# Paired mutations in a minibinder against an actinomycete acetyltransferase

The target was an acetyltransferase from Actinomycetes.

Target sequence: MTQDDTTWRLMREDVLLGTITVEDTDFPWMYGRFTAEPAFAEVKPWFDAVRETMAAEVYDQRFDAAYAPIARTLTLVSPSGPVADFLLHIDGTTAWFR

Starting binder: PRRYYRLMGEEFYLYYSKELMEELEDKAEEAVYEHDPEELEKLLEAARDAYEDFLEKFEKYGPDSKEVDKAYEEFKKKAKELYDYLNQ

Predicted structure:
């Protein structure tokens, strides 16, 4: 029996892209292990692009532009239901969100 | 707890801390007529003071110092206290 109260689902409409098993919380962030489904490959470039803008160590419009498709098209579903707003980073098997 | 805030890099670590404080300011302003103004102002001032102390320590000692770690933990504590108050 899996521990469903720590499992969050990343969705694109009705398609499961992957799951996040929350392993730690540090207000306001939650941290977890990301397990990708095959469909994640289609959106992985969006998360990579966000990480590339962060590597520049300058916050500006490039970060917002890179994050826009994630915010616009993906849904994060908590154990108790979908969340309206989220800030999600995925790097390999590590995810952190708030 | 030592590695999580460093996943984001120095500039984004500061940016997200600023965004947290701004979110709390905005939520407090939106809810000003729903709460006791003295208690709300007390919690806001505590969070603001902790945030400013964090920024001061960050500038003086850099992100890898125990001084910044301690100040950031205090900021998170005050921010969470305010957050919980606003969502009760």
């Amino acid at each position: 029996m899996t521990q469903d109260d720590t499992t969050w689902r990343l969705m694109r409409e009705d398609v499961l892209l992957g799951t996040i098993t929350v392993e730690d919380t540090d207000f306001p962030w939650m941290y977890g292990r990301f397990t990708a489904e095959p469909a994640f490959a289609e959106v992985k470039p969006w998360f990579d692009a966000v990480r590339e803008t962060m590597a520049a160590e300058v916050y500006d419009q490039r970060f917002d532009a890179a994050y826009a498709p994630i915010a616009r098209t993906l849904t994060l579903v908590s154990p108790s239901g979908p969340v309206a707003d989220f800030l999600l980073h995925i790097d390999g098997t590590t995810a952190w969100f708030r | 707890p030592r590695r999580y805030y460093r996943l984001m890099g120095e500039e984004f670590y500061l940016y997200y801390s600023k965004e947290l404080m701004e979110e709390l300011e905005d939520k407090a302003e939106e809810a000003v007529y729903e709460h006791d103004p003295e208690e709300l102002e007390k919690l806001l001032e505590a969070a603001r003071d902790a945030y400013e102390d964090f920024l001061e320590k960050f500038e003086k000692y850099g992100p890898d110092s125990k001084e910044v770690d301690k100040a950031y933990e205090e900021f998170k504590k005050k921010a969470k206290e305010l957050y919980d108050y606003l969502n009760q």

All structures and binding outcomes below were predicted, and no affinity was measured.

## 1. F12A and K80R

F12A replaced a helix 2 ring resting against target Met54, Tyr59 and Phe63, while K80R changed a helix 4 lysine beside target Phe27. The mutant seemed, in prediction, to bind less strongly than the starting binder, which remained the working design. No reliable pose emerged. Alanine probably left a hydrophobic patch uncovered, although K80R may have contributed.

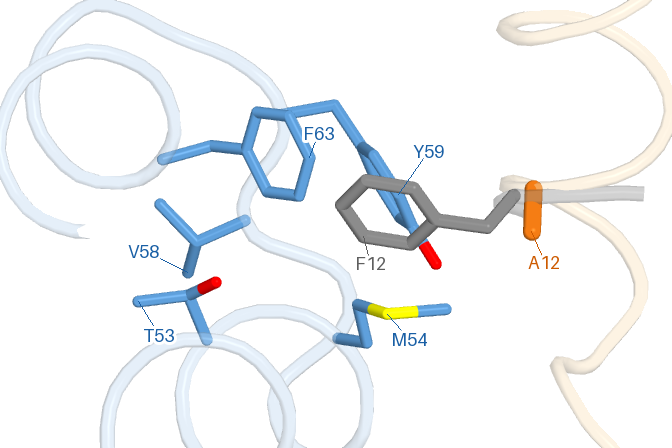
F12A, with the old side chain gray, the new one orange, and target residues including Met54, Tyr59 and Phe63 blue. Here and below, any dashes link polar atoms that lie close in one sampled model; some don't hold up in repeat predictions, and the text doesn't count them.

## 2. F12W and Y83I

F12W enlarged the same ring, and Y83I removed a helix 4 tyrosine lying against target Phe27. The predicted effect on binding was negative, and the complex could not be modelled confidently. Tryptophan may have been too bulky, or isoleucine a poor replacement for aromatic contact.

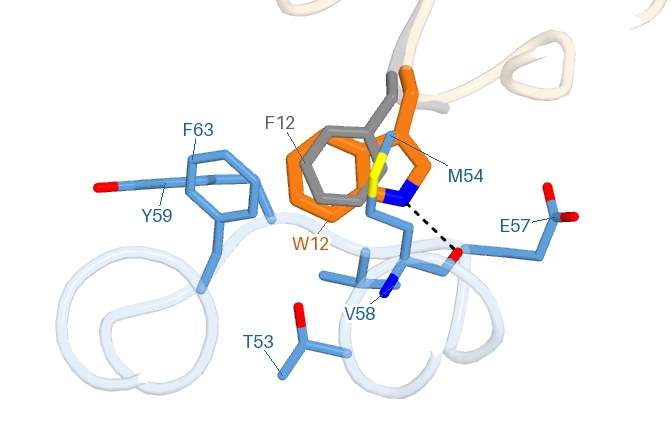
F12W beside target Met54, Tyr59 and Phe63.

## 3. Y4T and G9F

In helix 1, binder Tyr4 hydrogen-bonded to target Asp24 and touched Tyr31; the binder's loop residue Gly9 grazed target Glu57. Checked in silico, Y4T with G9F looked like a large downgrade, with no dependable pose. Threonine has little reach, and phenylalanine may have strained a turn suited to glycine.

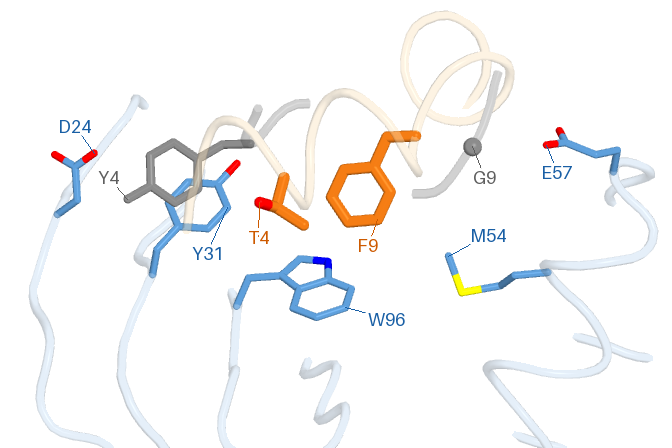
Y4T and G9F laid onto the earlier pose, near target Asp24, Tyr31 and Glu57.

## 4. R2P and Y72R

Neither binder Arg2, in the N-terminal loop, nor Tyr72, in helix 4, touched the target consistently. R2P with Y72R was predicted to give a far better binder and became the working design. Pro2 only brushed target Asp24, Arg72 found no steady partner, and binder Met8 lost target Met54, so the contacts did not explain the gain.

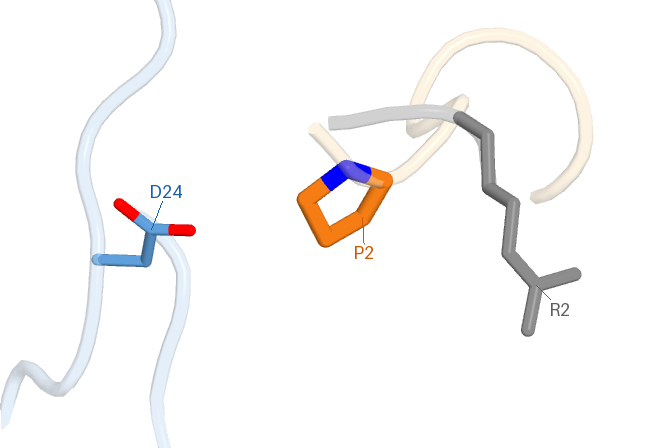
R2P near target Asp24.

## 5. Y4L and Y15V

Binder Tyr4 now lay against target Asp24, Asp26 and Tyr31, and Tyr15, in helix 2, against target Tyr59. Y4L and Y15V removed their hydrogen bonds to Asp24 and Tyr59. This mutant appeared to bind more strongly in the model and became the working design.

Leu4 met target Trp29, while Val15 still touched Tyr59. Binder Arg3 gained target Tyr31, and binder Met8 exchanged target Trp29 for Met54 and His89. Better nonpolar packing plausibly outweighed the lost bonds, though neither mutation was tested alone.

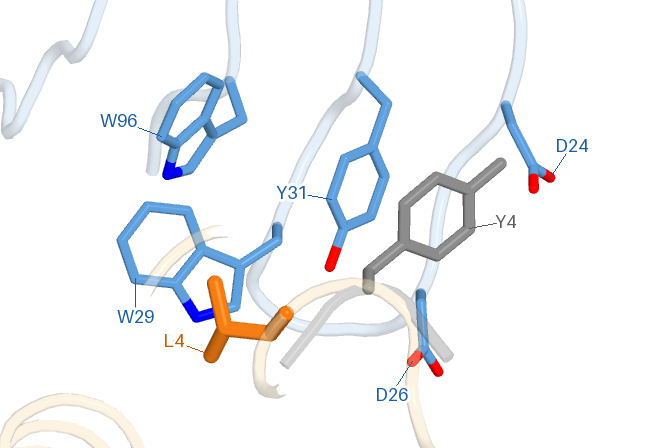
Y4L among target Asp24, Trp29 and Tyr31.

## 6. L7W and R72K

Binder Leu7, in helix 1, nestled against target Tyr31 and Trp96, and binder Arg72 by now formed a salt bridge with target Asp26. The computed effect of L7W with R72K was strongly negative, leaving no credible pose. Because lysine preserved the charge, crowding by tryptophan was the readier explanation, though arginine's shape may also have mattered.

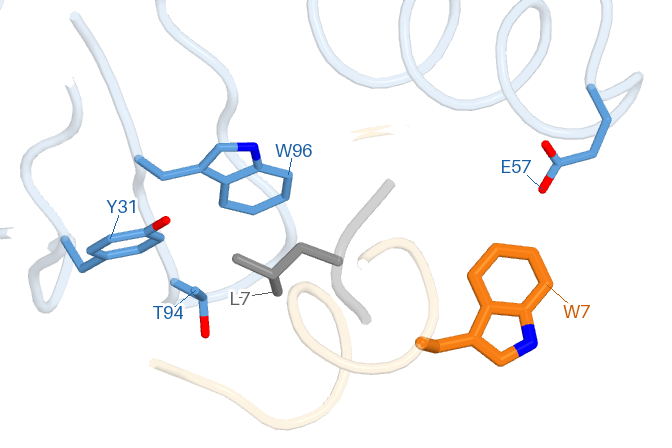
L7W laid onto the earlier pose, beside target Tyr31 and Trp96.

## 7. R3T and E11P

Binder Arg3 leaned on target Tyr31. Binder Glu11, early in helix 2, touched target Glu57 and Val58 and made a backbone hydrogen bond to Glu57. In silico, R3T with E11P was a major step down. Thr3 had no steady partner, and Pro11 touched Glu57 without that bond, probably because proline lacks an amide hydrogen.

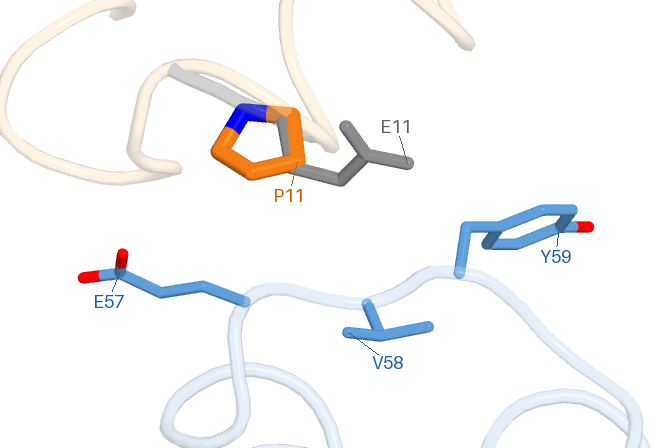
E11P beside target Glu57, Val58 and Tyr59.

## 8. R3L and E19L

R3L again altered the contact with target Tyr31, and E19L replaced a helix 2 glutamate that skimmed target Tyr59. The predicted result was a much poorer binder. Leu3 kept Tyr31 and Leu19 grazed target Arg98, but binder Leu7 lost Tyr31 and Met8 lost target His89. Helix 1 may have settled less favorably.

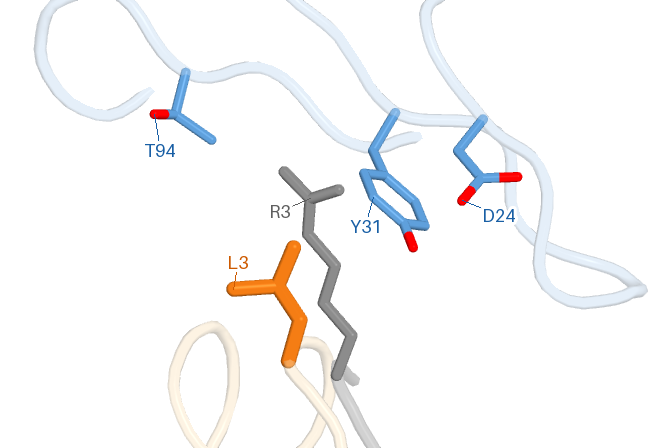
R3L near target Asp24, Tyr31 and Thr94.

## 9. L4R and R72Y

Binder Leu4 rested on target Trp29, and Arg72 paired with target Asp26. With L4R and R72Y, modelled binding seemed far weaker than the working design's. Arg4 only skimmed target Asp26 and Tyr31, while Tyr72 made no lasting contact. Losing both hydrophobic packing and a salt bridge likely accounted for the decline.

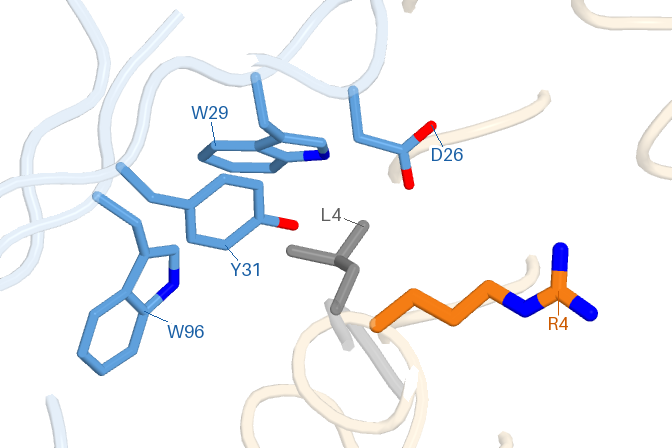
L4R near target Asp26, Trp29 and Tyr31.

## 10. G9E and R72H

G9E changed the loop glycine near target Glu57, and R72H the binder's partner for target Asp26. The predicted effect was sharply negative, and the binder's placement was uncertain. Glutamate may have repelled Glu57 or strained the turn, while the mostly neutral histidine would pair poorly with aspartate.

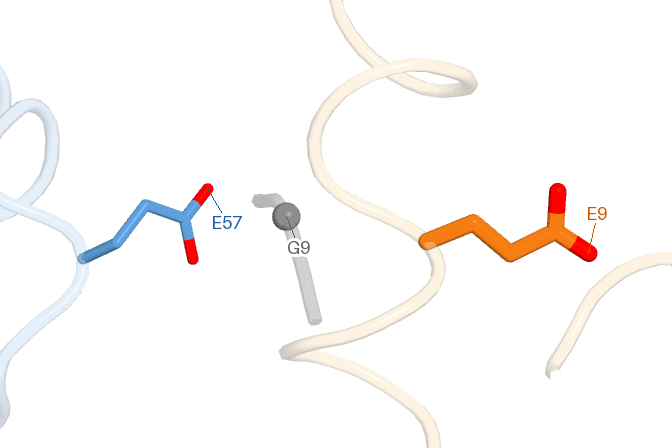
G9E laid onto the earlier pose, beside target Glu57.

## 11. F12Q and V15R

Binder Phe12 covered target Met54, Val58, Tyr59 and Phe63, and Val15 adjoined Tyr59. Checked computationally, F12Q with V15R looked like a downgrade. The binder shifted, with Gln12 retaining only Met54 and Arg15 still against Tyr59. Polar side chains probably suited this hydrophobic surface less well.

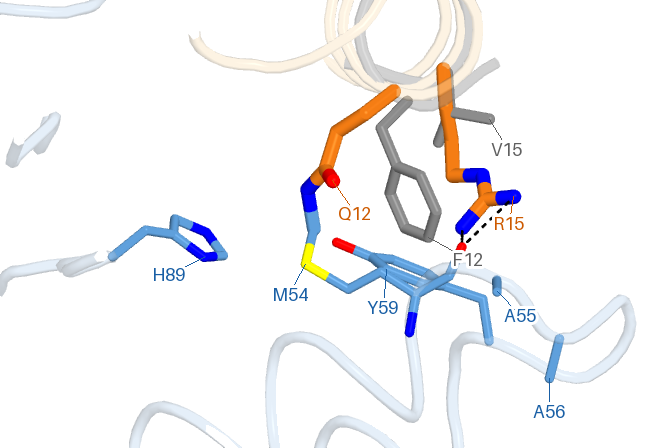
F12Q and V15R near target Met54 and Tyr59, with the old binder laid onto the new pose.

## 12. L7N and F12L

L7N replaced the leucine against target Tyr31 and Trp96, and F12L the ring against the target's Met54 patch. The mutant was predicted to be much the poorer binder and had no trustworthy pose. Asparagine would offer those aromatic residues little nonpolar surface, and leucine may have underfilled the ring's site.

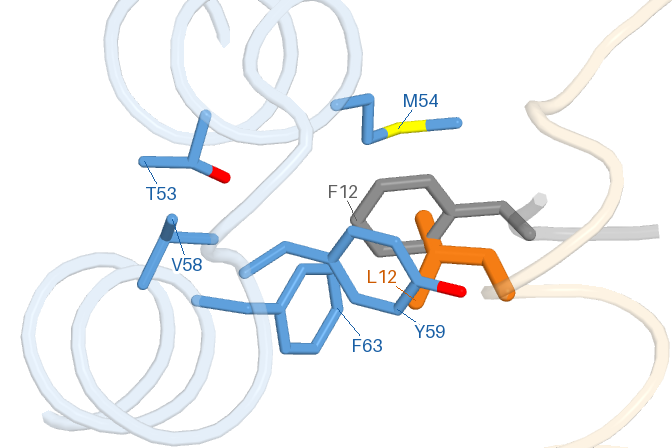
F12L beside target Met54, Tyr59 and Phe63.

## 13. R3K and K76E

Binder Arg3 touched target Tyr31, while Lys76, in helix 4, lay along target Phe27 and formed a salt bridge with Asp26. R3K with K76E appeared to weaken predicted binding greatly. Lys3 lost Tyr31, and Glu76 placed a negative charge beside Asp26, presumably turning attraction into repulsion. Binder Glu23 also lost its salt bridge to target Arg98.

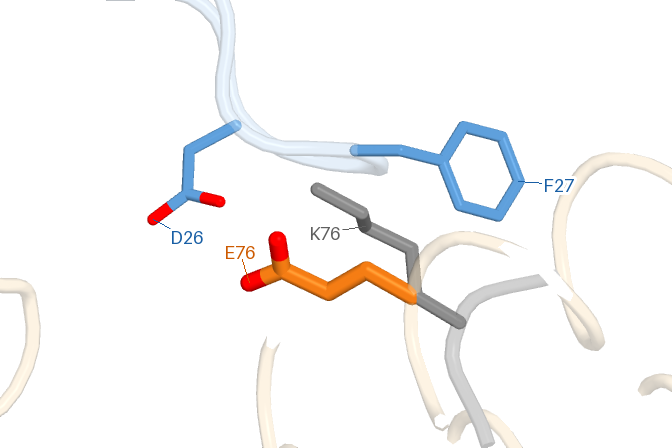
K76E beside target Asp26 and Phe27.

## 14. V15I and K76A

V15I enlarged the residue against target Tyr59, and K76A shortened the lysine spanning target Asp26 and Phe27. The computed effect was markedly negative. Ile15 kept Tyr59, but Ala76 scarcely reached either of lysine's partners. This suggested that losing the lysine was costly even without repulsion, although V15I could have shared responsibility.

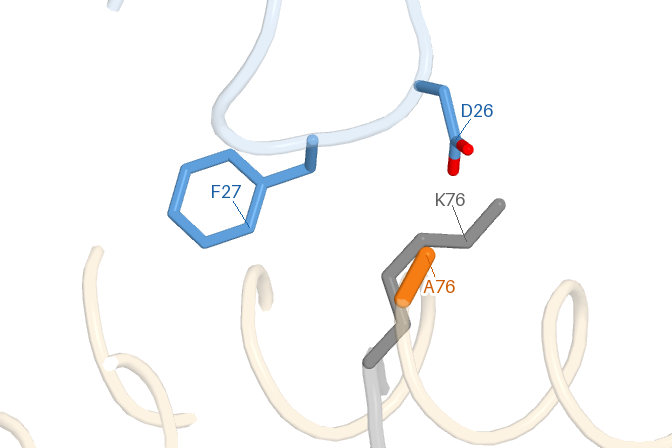
K76A beside target Asp26 and Phe27.

## 15. M8H and E11D

Binder Met8, in helix 1, sat among target Met54, His89 and Trp96, and Glu11 lay along target Glu57 and Val58. In silico, M8H with E11D amounted to a steep downgrade, without a convincing pose. Histidine may have been too rigid and polar to replace methionine, and aspartate too short to preserve glutamate's packing.

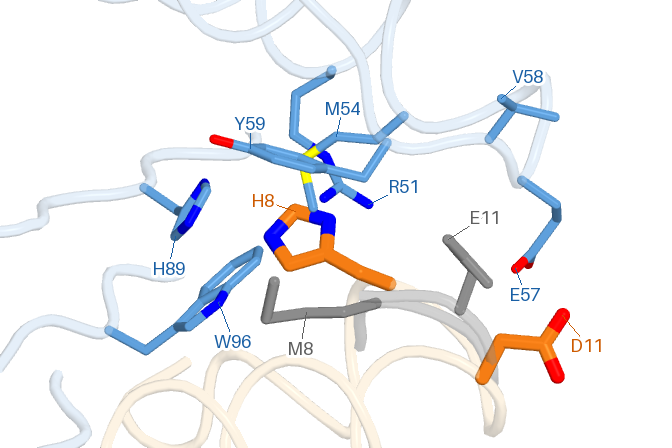
M8H and E11D laid onto the earlier pose, near target Met54, Glu57, His89 and Trp96.

## 16. L4Y and E10K

L4Y restored tyrosine where leucine met target Trp29, and E10K changed a helix 2 residue whose hydrogen bond to target Glu57 involved the backbone. Prediction indicated a far poorer binder, with its position unresolved. Tyrosine had been accommodated earlier, so reversing the charge at the start of helix 2 may have added to the cost of losing leucine.

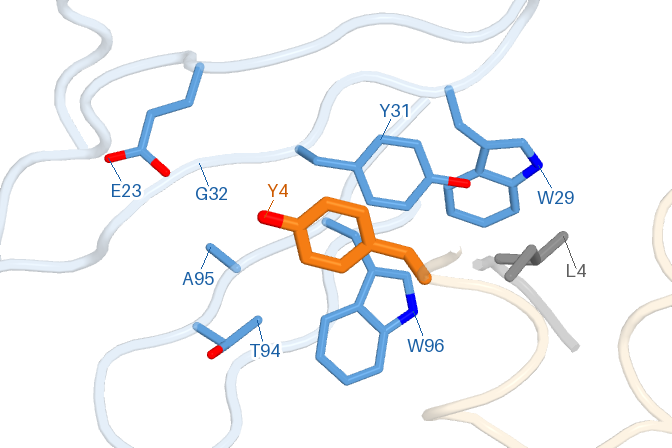
L4Y laid onto the earlier pose, near target Trp29, Tyr31 and Trp96.

## 17. Y16K and E19Q

Binder Tyr16, in helix 2, packed against target Trp29 and Leu87, hydrogen-bonded to His89 and made a backbone hydrogen bond with Arg98. Binder Glu19 grazed target Tyr59. Y16K with E19Q seemed, in the model, to bind far less strongly. The pose moved, Lys16 kept only Trp29, and Gln19 had no steady contact. Losing tyrosine's combined packing and hydrogen bonding was the likelier cause.

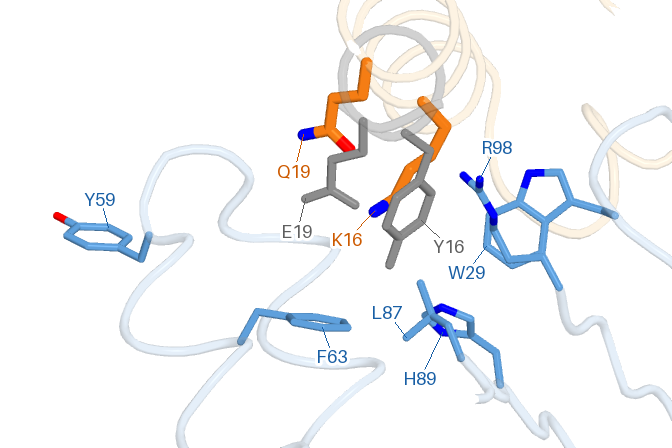
Y16K and E19Q near target Trp29, Tyr59, Leu87, His89 and Arg98.

## The final design and what the target favored

The best design was mutant 5, carrying R2P, Y4L, Y15V and Y72R. Its interface was modelled confidently, and it was predicted to bind far better than the starting binder.

Final binder: PPRLYRLMGEEFYLVYSKELMEELEDKAEEAVYEHDPEELEKLLEAARDAYEDFLEKFEKYGPDSKEVDKAREEFKKKAKELYDYLNQ

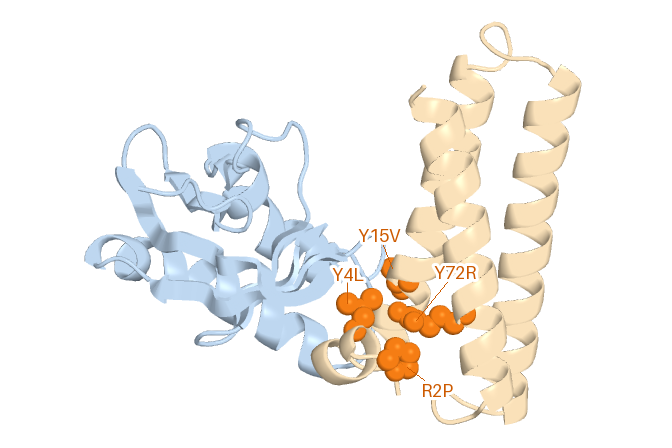
The final complex, with the target pale blue, the binder pale orange and side chains differing from the start as orange spheres.

Because mutations came in pairs, preferences at single positions remained inferences. The predictions favored a largely hydrophobic center: binder Leu4, Leu7 and Met8 against the target surface around Trp29, Tyr31 and Trp96, and binder Phe12 over target Met54, Val58, Tyr59 and Phe63. Valine sufficed at binder position 15, while position 16 suited a tyrosine able both to pack and to hydrogen-bond with target His89.

Around this center, the predictions favored binder Arg3 against target Tyr31, a Gly9–Glu10–Glu11 turn beside target Glu57, and the positive side chains of binder Arg72 and Lys76 facing target Asp26. Binder Leu20, Lys80 and Tyr83 covered target Phe27, and Pro2 accompanied the large predicted gain without a clear contact role. Changes to avoid, by these predictions, were resizing Phe12, adding bulk at position 7, placing polar residues in the hydrophobic center, disturbing the turn, and removing or reversing the positive charge facing target Asp26.